Shaping a minibinder for an ArsR-type protein

Our target is an HTH arsR-type domain-containing protein from Methanococcus maripaludis, and the sequence we use may be just one domain of it.

Target: MLFKLLAKKYVKDILFLLNDRDEVSFKEILEIFGIDKSNLSKLMKELEKNYLVSRREESHELKIPKSFFKLTKKGQNAIKLYELEEKIQSGEEINEDSVFVINGNNNQNNIIGNNNRFQNGK

Our starting binder, 92 residues long: SEEEEEKIRALVREAMRRVFKRFRDSGGEDLDDGEDNLFLLFGLRILLILRRLDPKNKEVALDAADEVLDEVIEEMKELRKEKEEDDDDDDD

This is the structural model for those sequences.
């Protein structure tokens, strides 16, 4: 579910919007991207279910409370993966050890004798 | 074709096998952030696989990646439970 969700239309743009603005309302996302309201509602529920965003609701006298969204820690990791994707598309070489640096985890364990066929395959 | 799809699923499972082996060889010391590291390492390998696939086969790879990731996250949760139980010294 997670990788397929991250590949859906608008998801990258929505997550980057949340990364840029801290907290964004459902209405703002609708207006910025012009997404069908029903489709966006379903999409934001999927993002919440997969722990990529968190929802905060404000009390209203209306039937439907006003919803606001923020990135979670997992959402920030998805941003990092999108950034890696952009580097790969630009032709930059990516070292697996750089993942630990991006995440702030400097593991110096060397992979001695590791048979990594995908890195050697064209 | 079914053979192409099976080869893609095998590539995805091998990618996770290598990532999970690295995580397991660390002795589980990265369990607090282990899911984040596993996601990014596996995600990187999936991106490299997707780069080499025809567009028609990307859905199969994404489906396989999701299946494999879900399985491994559940295994990591069980490993975490076992470690916490071992840290509880019990007086027999």
């Amino acid at each position: 579910m997670l990788f397929k969700l991250l590949a859906k239309k608008y998801v990258k743009d929505i997550l980057f919007l949340l990364n840029d603005r801290d907290e964004v309302s459902f209405k703002e996302i609708l207006e910025i991207f012009g997404i069908d309201k029903s489709n966006l509602s379903k999409l934001m529920k999927e993002l919440e279910k997969n722990y990529l965003v968190s929802r905060r609701e404000e009390s209203h006298e209306l039937k439907i409370p006003k919803s606001f969204f923020k990135l979670t820690k997992k959402g920030q990791n998805a941003i990092k993966l999108y950034e890696l994707e952009e580097k790969i598309q630009s032709g930059e070489e990516i070292n697996e050890d750089s993942v630990f640096v991006i995440n702030g985890n400097n593991n110096q364990n060397n992979i001695i004798g590791n048979n990594n066929r995908f890195q050697n395959g064209k | 074709s079914e053979e192409e799809e099976e080869k893609i699923r095998a590539l995805v499972r091998e990618a996770m096998r290598r990532v999970f082996k690295r995580f397991r060889d660390s002795g589980g010391e990265d369990l607090d952030d282990g899911e984040d590291n596993l996601f990014l390492l596996f995600g990187l390998r999936i991106l490299l696989i997707l780069r080499r696939l025809d567009p028609k086969n990307k859905e199969v790879a994404l489906d396989a990646a999701d299946e494999v990731l879900d399985e491994v996250i559940e295994e990591m949760k069980e490993l975490r439970k076992e470690k916490e139980e071992d840290d509880d010294d019990d007086d027999d």

The site joins the target's N-terminal residues, M1 to A7, with a helical stretch from K73 to I88 and a further patch from I94 to I102. It mixes hydrophobic side chains with charged ones, and the binder faces it with three helices. All the structures here are predicted, and each effect comes from comparing computed interfaces, with nothing measured. Every round mutates the best design so far, which we call the baseline. Mutated positions always belong to the binder.

1. We begin with L to G at position 11 and D to Q at position 36. L11 has no regular contact with the target, while D36 forms a salt bridge with the target's K73 and a hydrogen bond with N77. The pair has little predicted effect on binding, so the baseline stays. The binder moves somewhat, and Q36 keeps the hydrogen bond without the salt bridge, suggesting that this charge pair is dispensable.

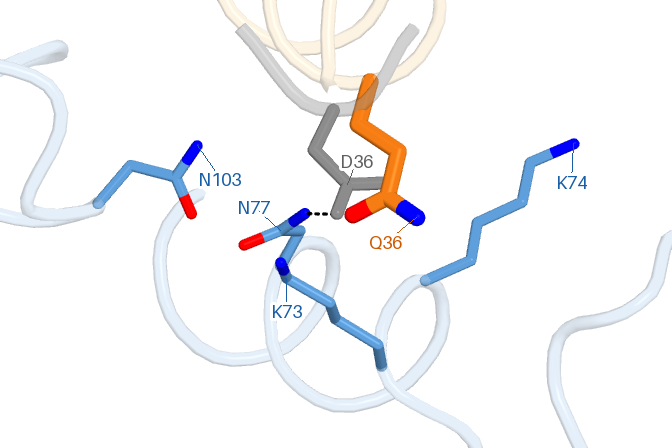
D to Q at position 36, with the old side chain gray, the new one orange, and target K73, K74, N77 and N103 blue. Throughout, dashed lines are the polar contacts of just the one model drawn; some don't hold up in repeat predictions, and the text doesn't count them.

2. Next come L to K at position 40, L to M at position 47 and A to P at position 65. L40 lies against the target's K80, L81, V99 and N103, L47 against L81, L84, E85 and I88, and A65 against F3. This variant is predicted to be a far weaker binder than the baseline. It cannot be placed reliably on the target. A charge in a greasy patch or a proline in the third helix could each explain that.

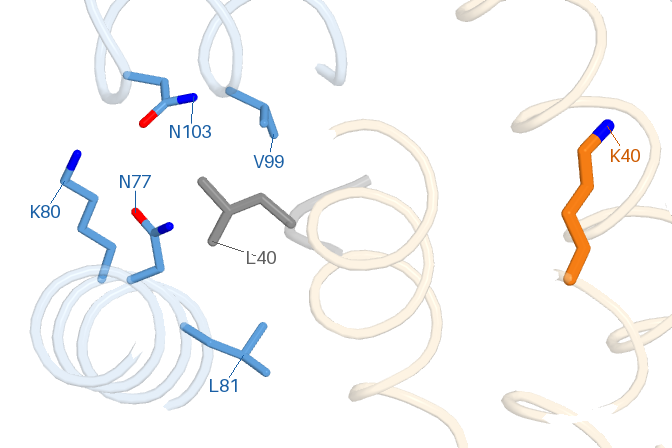
L to K at position 40, overlaid on the baseline pose, with target N77, K80, L81 and V99.

3. Now we try G to A at position 43, R to I at position 52 and D to E at position 66. G43 grazes the target's F3 and L81, R52 has no lasting partner, and D66 hydrogen-bonds to the backbone of L2, F3 and K4. These mutations render the binder much less potent in the prediction. No dependable arrangement emerges. Glutamate may reach too far for those backbone bonds, or alanine may crowd a tight spot.

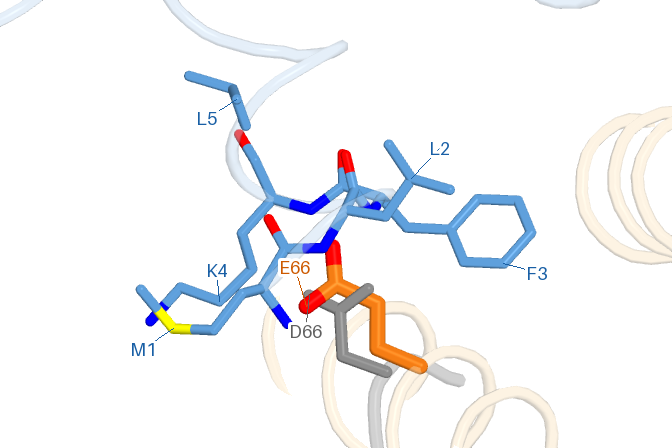
D to E at position 66, overlaid on the baseline pose, with target M1 to L5.

4. We change R to N at position 18, L to A at position 44 and L to Q at position 69. R18 sits near a like charge, the target's R117, while L44 touches I94 and E96, and L69 touches F3. Relative to the baseline, this variant is expected to bind about the same, so the baseline stays. In a shifted arrangement, N18 has no partner, A44 meets V99 and Q69 still meets F3. Relief of charge repulsion may offset lost contacts, or these positions may simply be tolerant.

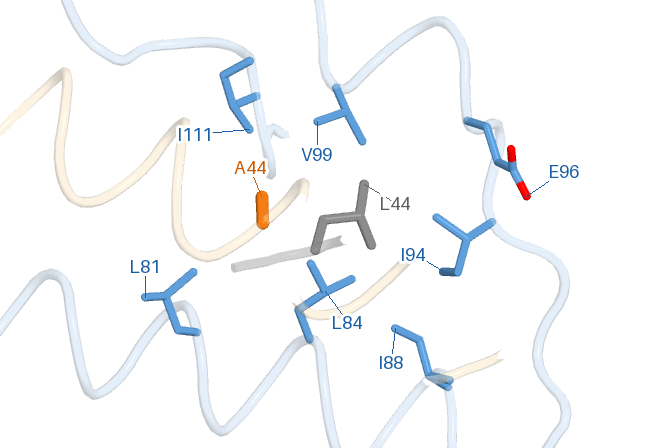
L to A at position 44, with target residues including I94, E96 and V99.

5. Here we have E to Y at position 14, L to S at position 40 and R to V at position 51. E14 is free of the target, L40 nestles by the target's L81 and V99, and R51 rests on I88. The set sharply weakens predicted binding. The binder repositions, Y14 stays free and V51 still reaches I88, but S40 only brushes its neighbors. Losing hydrophobic bulk at position 40 is a plausible cause.

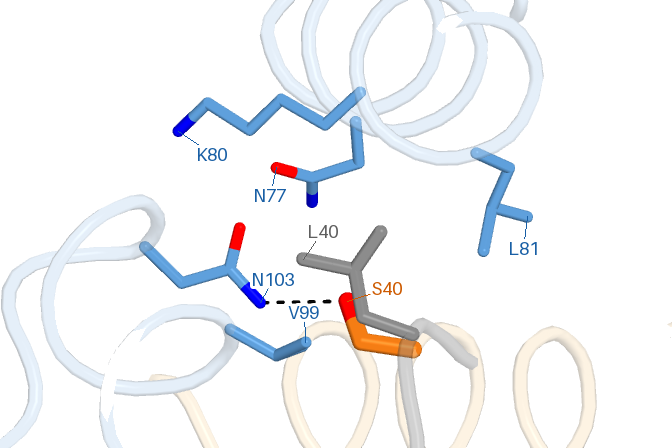
L to S at position 40, with target N77, K80, L81, V99 and N103.

6. Consider E to V at position 14, D to R at position 36 and D to P at position 66. E14 has no partner, D36 pairs with the target's K73, and D66 holds the N-terminal backbone. The variant is a much weaker binder in the model, which finds no convincing placement. Arginine would face a like charge, and proline would both remove the hydrogen-bonding carboxylate and strain the helix.

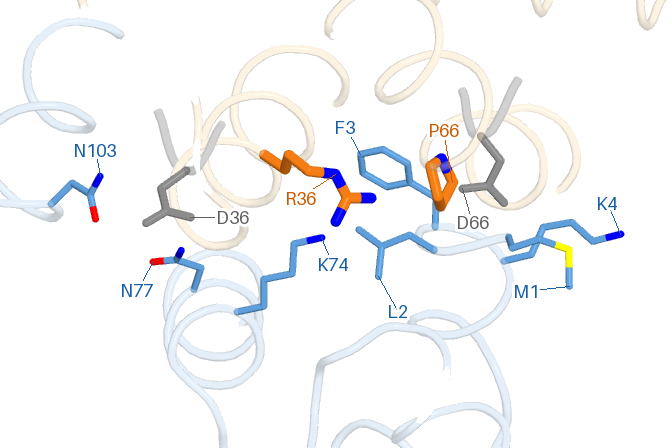
D to P at position 66 and D to R at position 36, overlaid on the baseline pose, with target M1 to K4, K74 and N77.

7. We turn to L to I at position 40 and L to A at position 41. L40 contacts the target's K80, L81, V99 and N103, and L41 contacts E96, V99 and F100. The pair renders the binder more potent in the prediction, and both mutations enter the baseline. The binder settles differently, with I40 against N77 and K80 and A41 against F100. These residues now touch less of the target, so contacts alone do not explain the gain. Perhaps the reshaped helix face seats better.

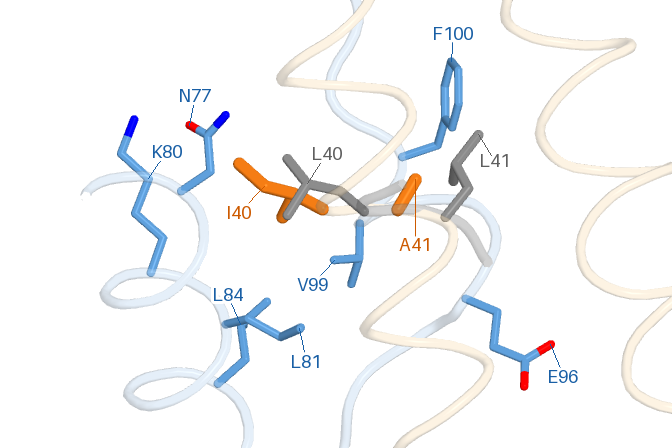
L to I at position 40 and L to A at position 41, with target N77, K80, L81, E96, V99 and F100.

8. From that baseline, we make R to K at position 22, F to M at position 23 and F to K at position 42. R22 leans on the target's F100, F23 skims it, and F42 meets F3. This variant is predicted to bind far worse, and its position on the target is uncertain. A lysine beside the F3 ring is one suspect, and weaker cover of F100 is another.

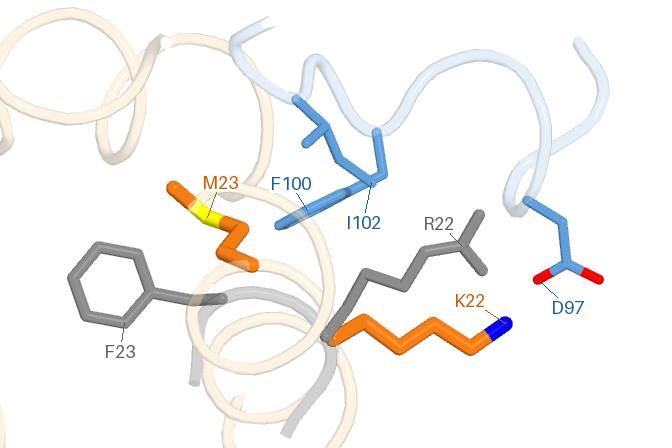
R to K at position 22 and F to M at position 23, overlaid on the baseline pose, with target D97, F100 and I102.

9. We take F to M at position 23, F to Y at position 42 and R to E at position 51. The old residues touch the target's F100 (lightly), F3 and I88, respectively. Together the mutations greatly weaken computed binding. Y42 and E51 keep their partners, M23 loses F100, and the binder's D33 loses a salt bridge with the target's K73. The contacts give no clear culprit, though E51 does bring negative charge toward the helix carrying the target's E85.

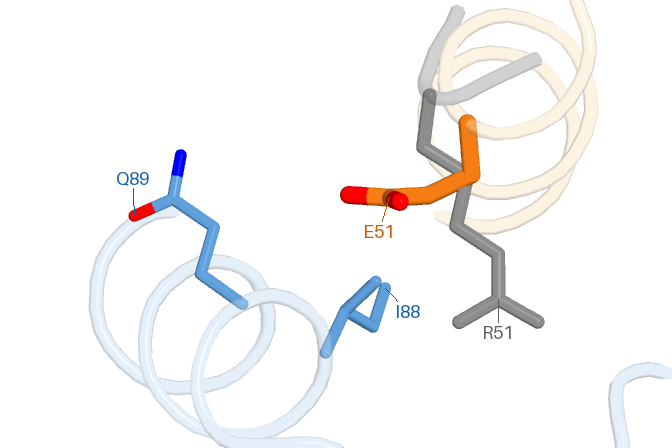
R to E at position 51, with target I88 and Q89.

10. Now it is R to N at position 22 and L to Q at position 62. R22 covers the target's F100, and L62 lies against F3 and K4. The predicted result is a far weaker binder than the baseline. In an altered arrangement, N22 loses touch with the target and Q62 makes only glancing contacts. These polar amides probably cover the two aromatic rings poorly.

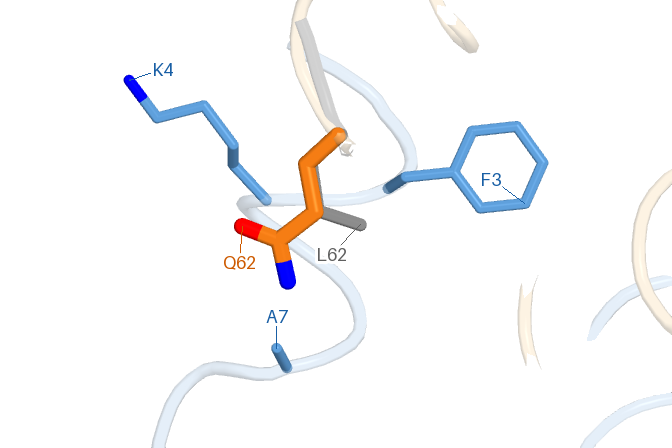
L to Q at position 62, with the old binder overlaid on the new pose, and target F3, K4 and A7.

11. We try D to S at position 33, I to W at position 40 and D to S at position 66. D33 pairs with the target's K73, I40 touches N77 and K80, and D66 bonds to the backbone from M1 to K4. The mutations render the binder much less potent in the model, with no trustworthy bound arrangement. Tryptophan may be too bulky, and serine is unlikely to replace either carboxylate.

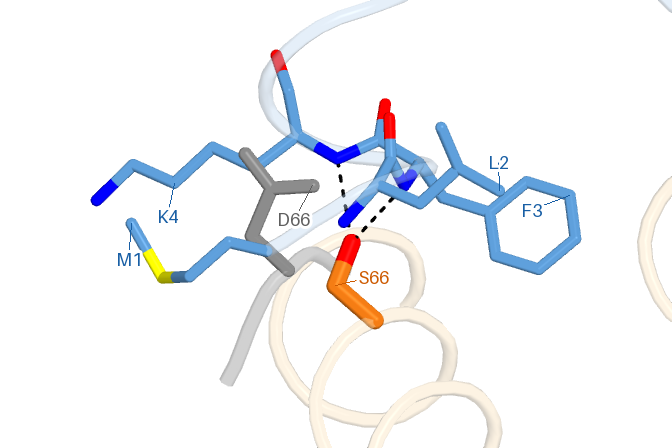
D to S at position 66, with target M1, L2, F3 and K4.

12. Next are G to K at position 43 and L to I at position 62. G43 lies just within reach of the target's F3 and L81, and L62 contacts F3 and K4. Relative to the baseline, the variant is expected to bind far worse, and it cannot be docked with confidence. As with alanine earlier, there may be no room for a side chain at position 43, although isoleucine could contribute too.

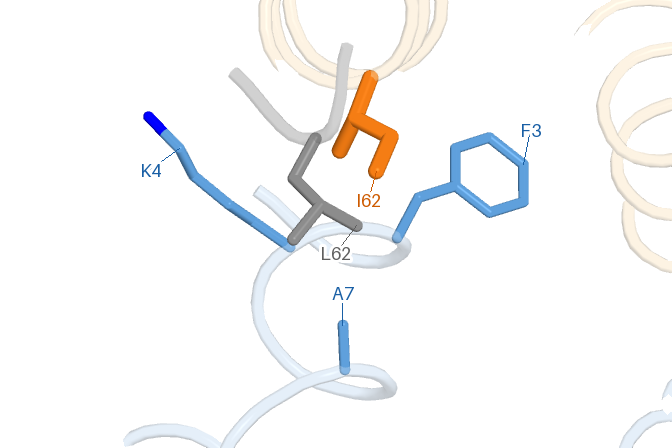
L to I at position 62, with target F3, K4 and A7.

13. We combine I to V at position 40, D to E at position 63 and D to K at position 66. I40 meets the target's N77 and K80, D63 forms a salt bridge with K4, and D66 grips the neighboring backbone. This severely weakens predicted binding, leaving no reliable structure. The first two mutations are conservative, so suspicion falls on K66, which cannot accept hydrogen bonds from backbone amides.

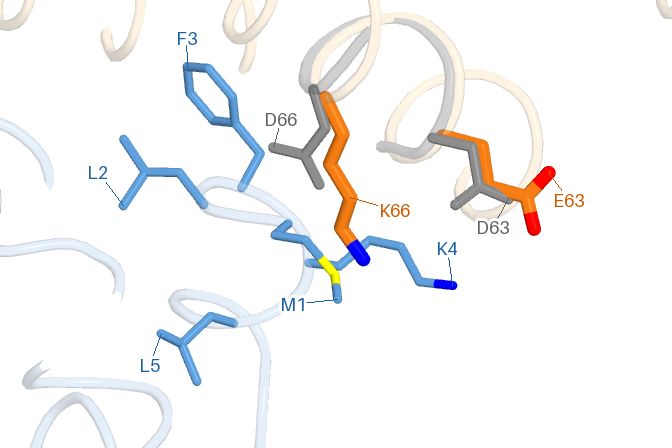
D to K at position 66 and D to E at position 63, overlaid on the baseline pose, with target M1 to L5.

14. Here we make R to M at position 22 and F to M at position 23. Both old residues touch the target's F100, F23 only faintly. The variant is predicted to be a weaker binder than the baseline. M22 just grazes D97, and M23 has no regular partner. Losing cover over F100 is the likely cost.

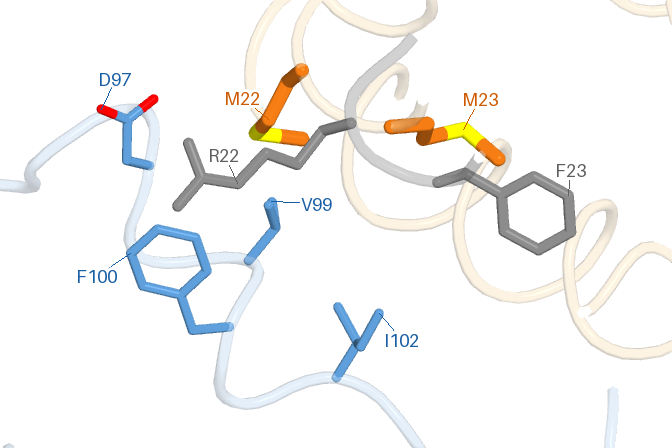
R to M at position 22 and F to M at position 23, with target D97, V99, F100 and I102.

15. We move to R to F at position 22 and F to V at position 39. R22 rests on the target's F100, while F39 sits among L2, F3, N77 and L81. The pair renders the binder far less potent in the prediction. The binder shifts, F22 finds no partner, V39 scarcely reaches L2, and the binder's R45 loses its salt bridge with the target's E96. Valine is probably too small for the space the ring fills.

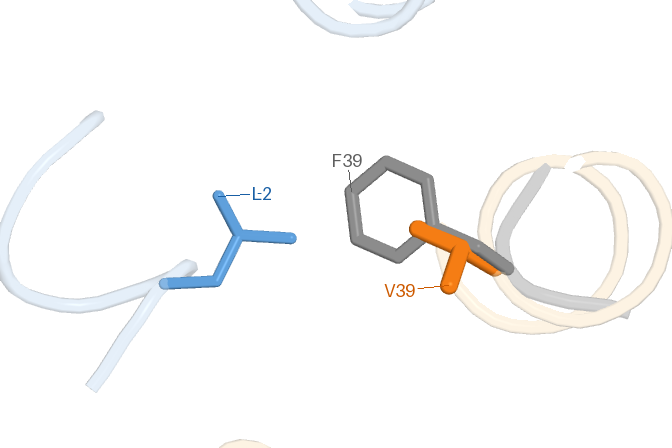
F to V at position 39, with the old binder overlaid on the new pose, and target L2.

16. Now take V to T at position 19, F to L at position 42 and R to K at position 51. V19 brushes the target's F100, F42 contacts F3, and R51 contacts I88. This variant is predicted to bind better, and all three mutations join the baseline. T19 lightly touches E96 and F100, L42 only skims F3, and K51 keeps both the I88 contact and a positive charge. These small contact changes do not explain the gain, and no single mutation can claim it.

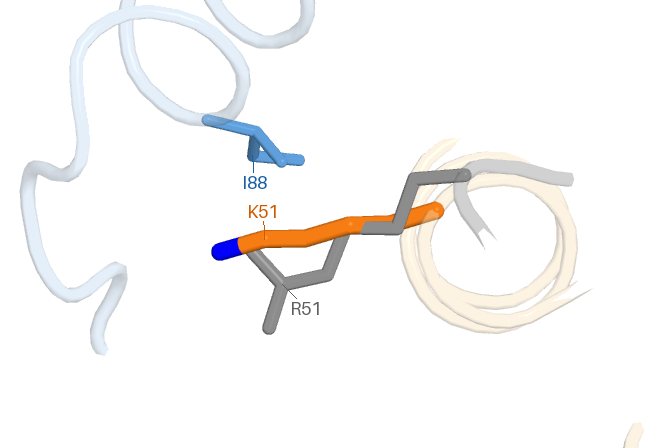
R to K at position 51, with the old binder overlaid on the new pose, and target I88.

17. We change K to A at position 21 and L to V at position 44. K21 has no steady partner, and L44 touches the target's I94, E96 and V99. The pair has essentially no predicted effect on binding, so the baseline stands. A21 stays clear of the target and V44 meets L84 instead. As with alanine, position 44 seems to tolerate a smaller hydrophobic residue.

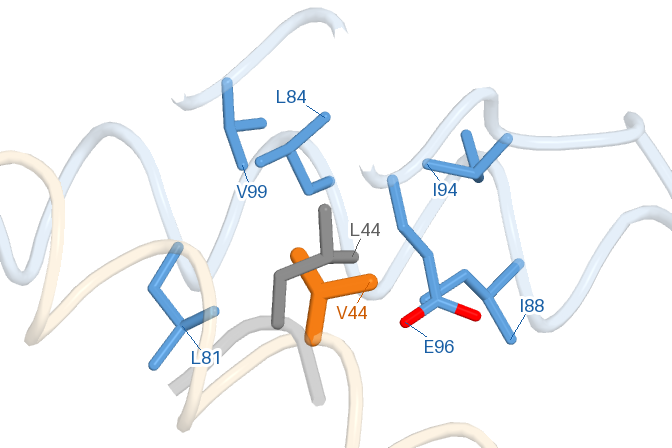
L to V at position 44, with target residues including L84, I94, E96 and V99.

The best design overall comes from round 16. It carries T19, I40, A41, L42 and K51, has a confidently modelled interface, and is predicted to bind better than the start.

Final binder: SEEEEEKIRALVREAMRRTFKRFRDSGGEDLDDGEDNLFIALGLRILLILKRLDPKNKEVALDAADEVLDEVIEEMKELRKEKEEDDDDDDD

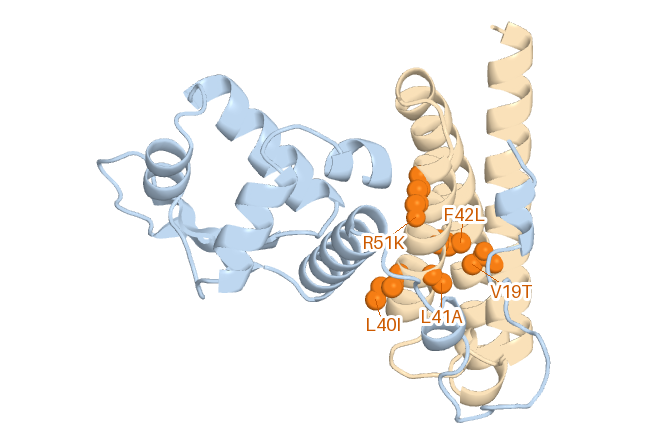
The final complex, with the target pale blue, the binder pale orange, and side chains that differ from the start as orange spheres.

So what does this target want? Because mutations came in groups, each preference is an inference. At the target's N-terminus, the predictions favor a binder with D66 accepting backbone hydrogen bonds, L62 covering F3, and D63 and E59 pairing with K4. In the middle, they favor the large ring of F39, a medium hydrophobic residue at position 40, and a glycine at position 43. I40 does well alongside a small A41.

Toward the edges, the predictions favor R22 over the target's F100, with F23 kept beside it, and R45 paired with E96. L47, L48 and a long, positive residue at position 51 cover the target's I88. Position 44 accepts smaller hydrophobic residues, and position 36 can do without its charge. The predictions argue against replacing D66 or R22, shrinking F39, adding a side chain at position 43, putting polar or very bulky residues at position 40, and placing proline in the third helix.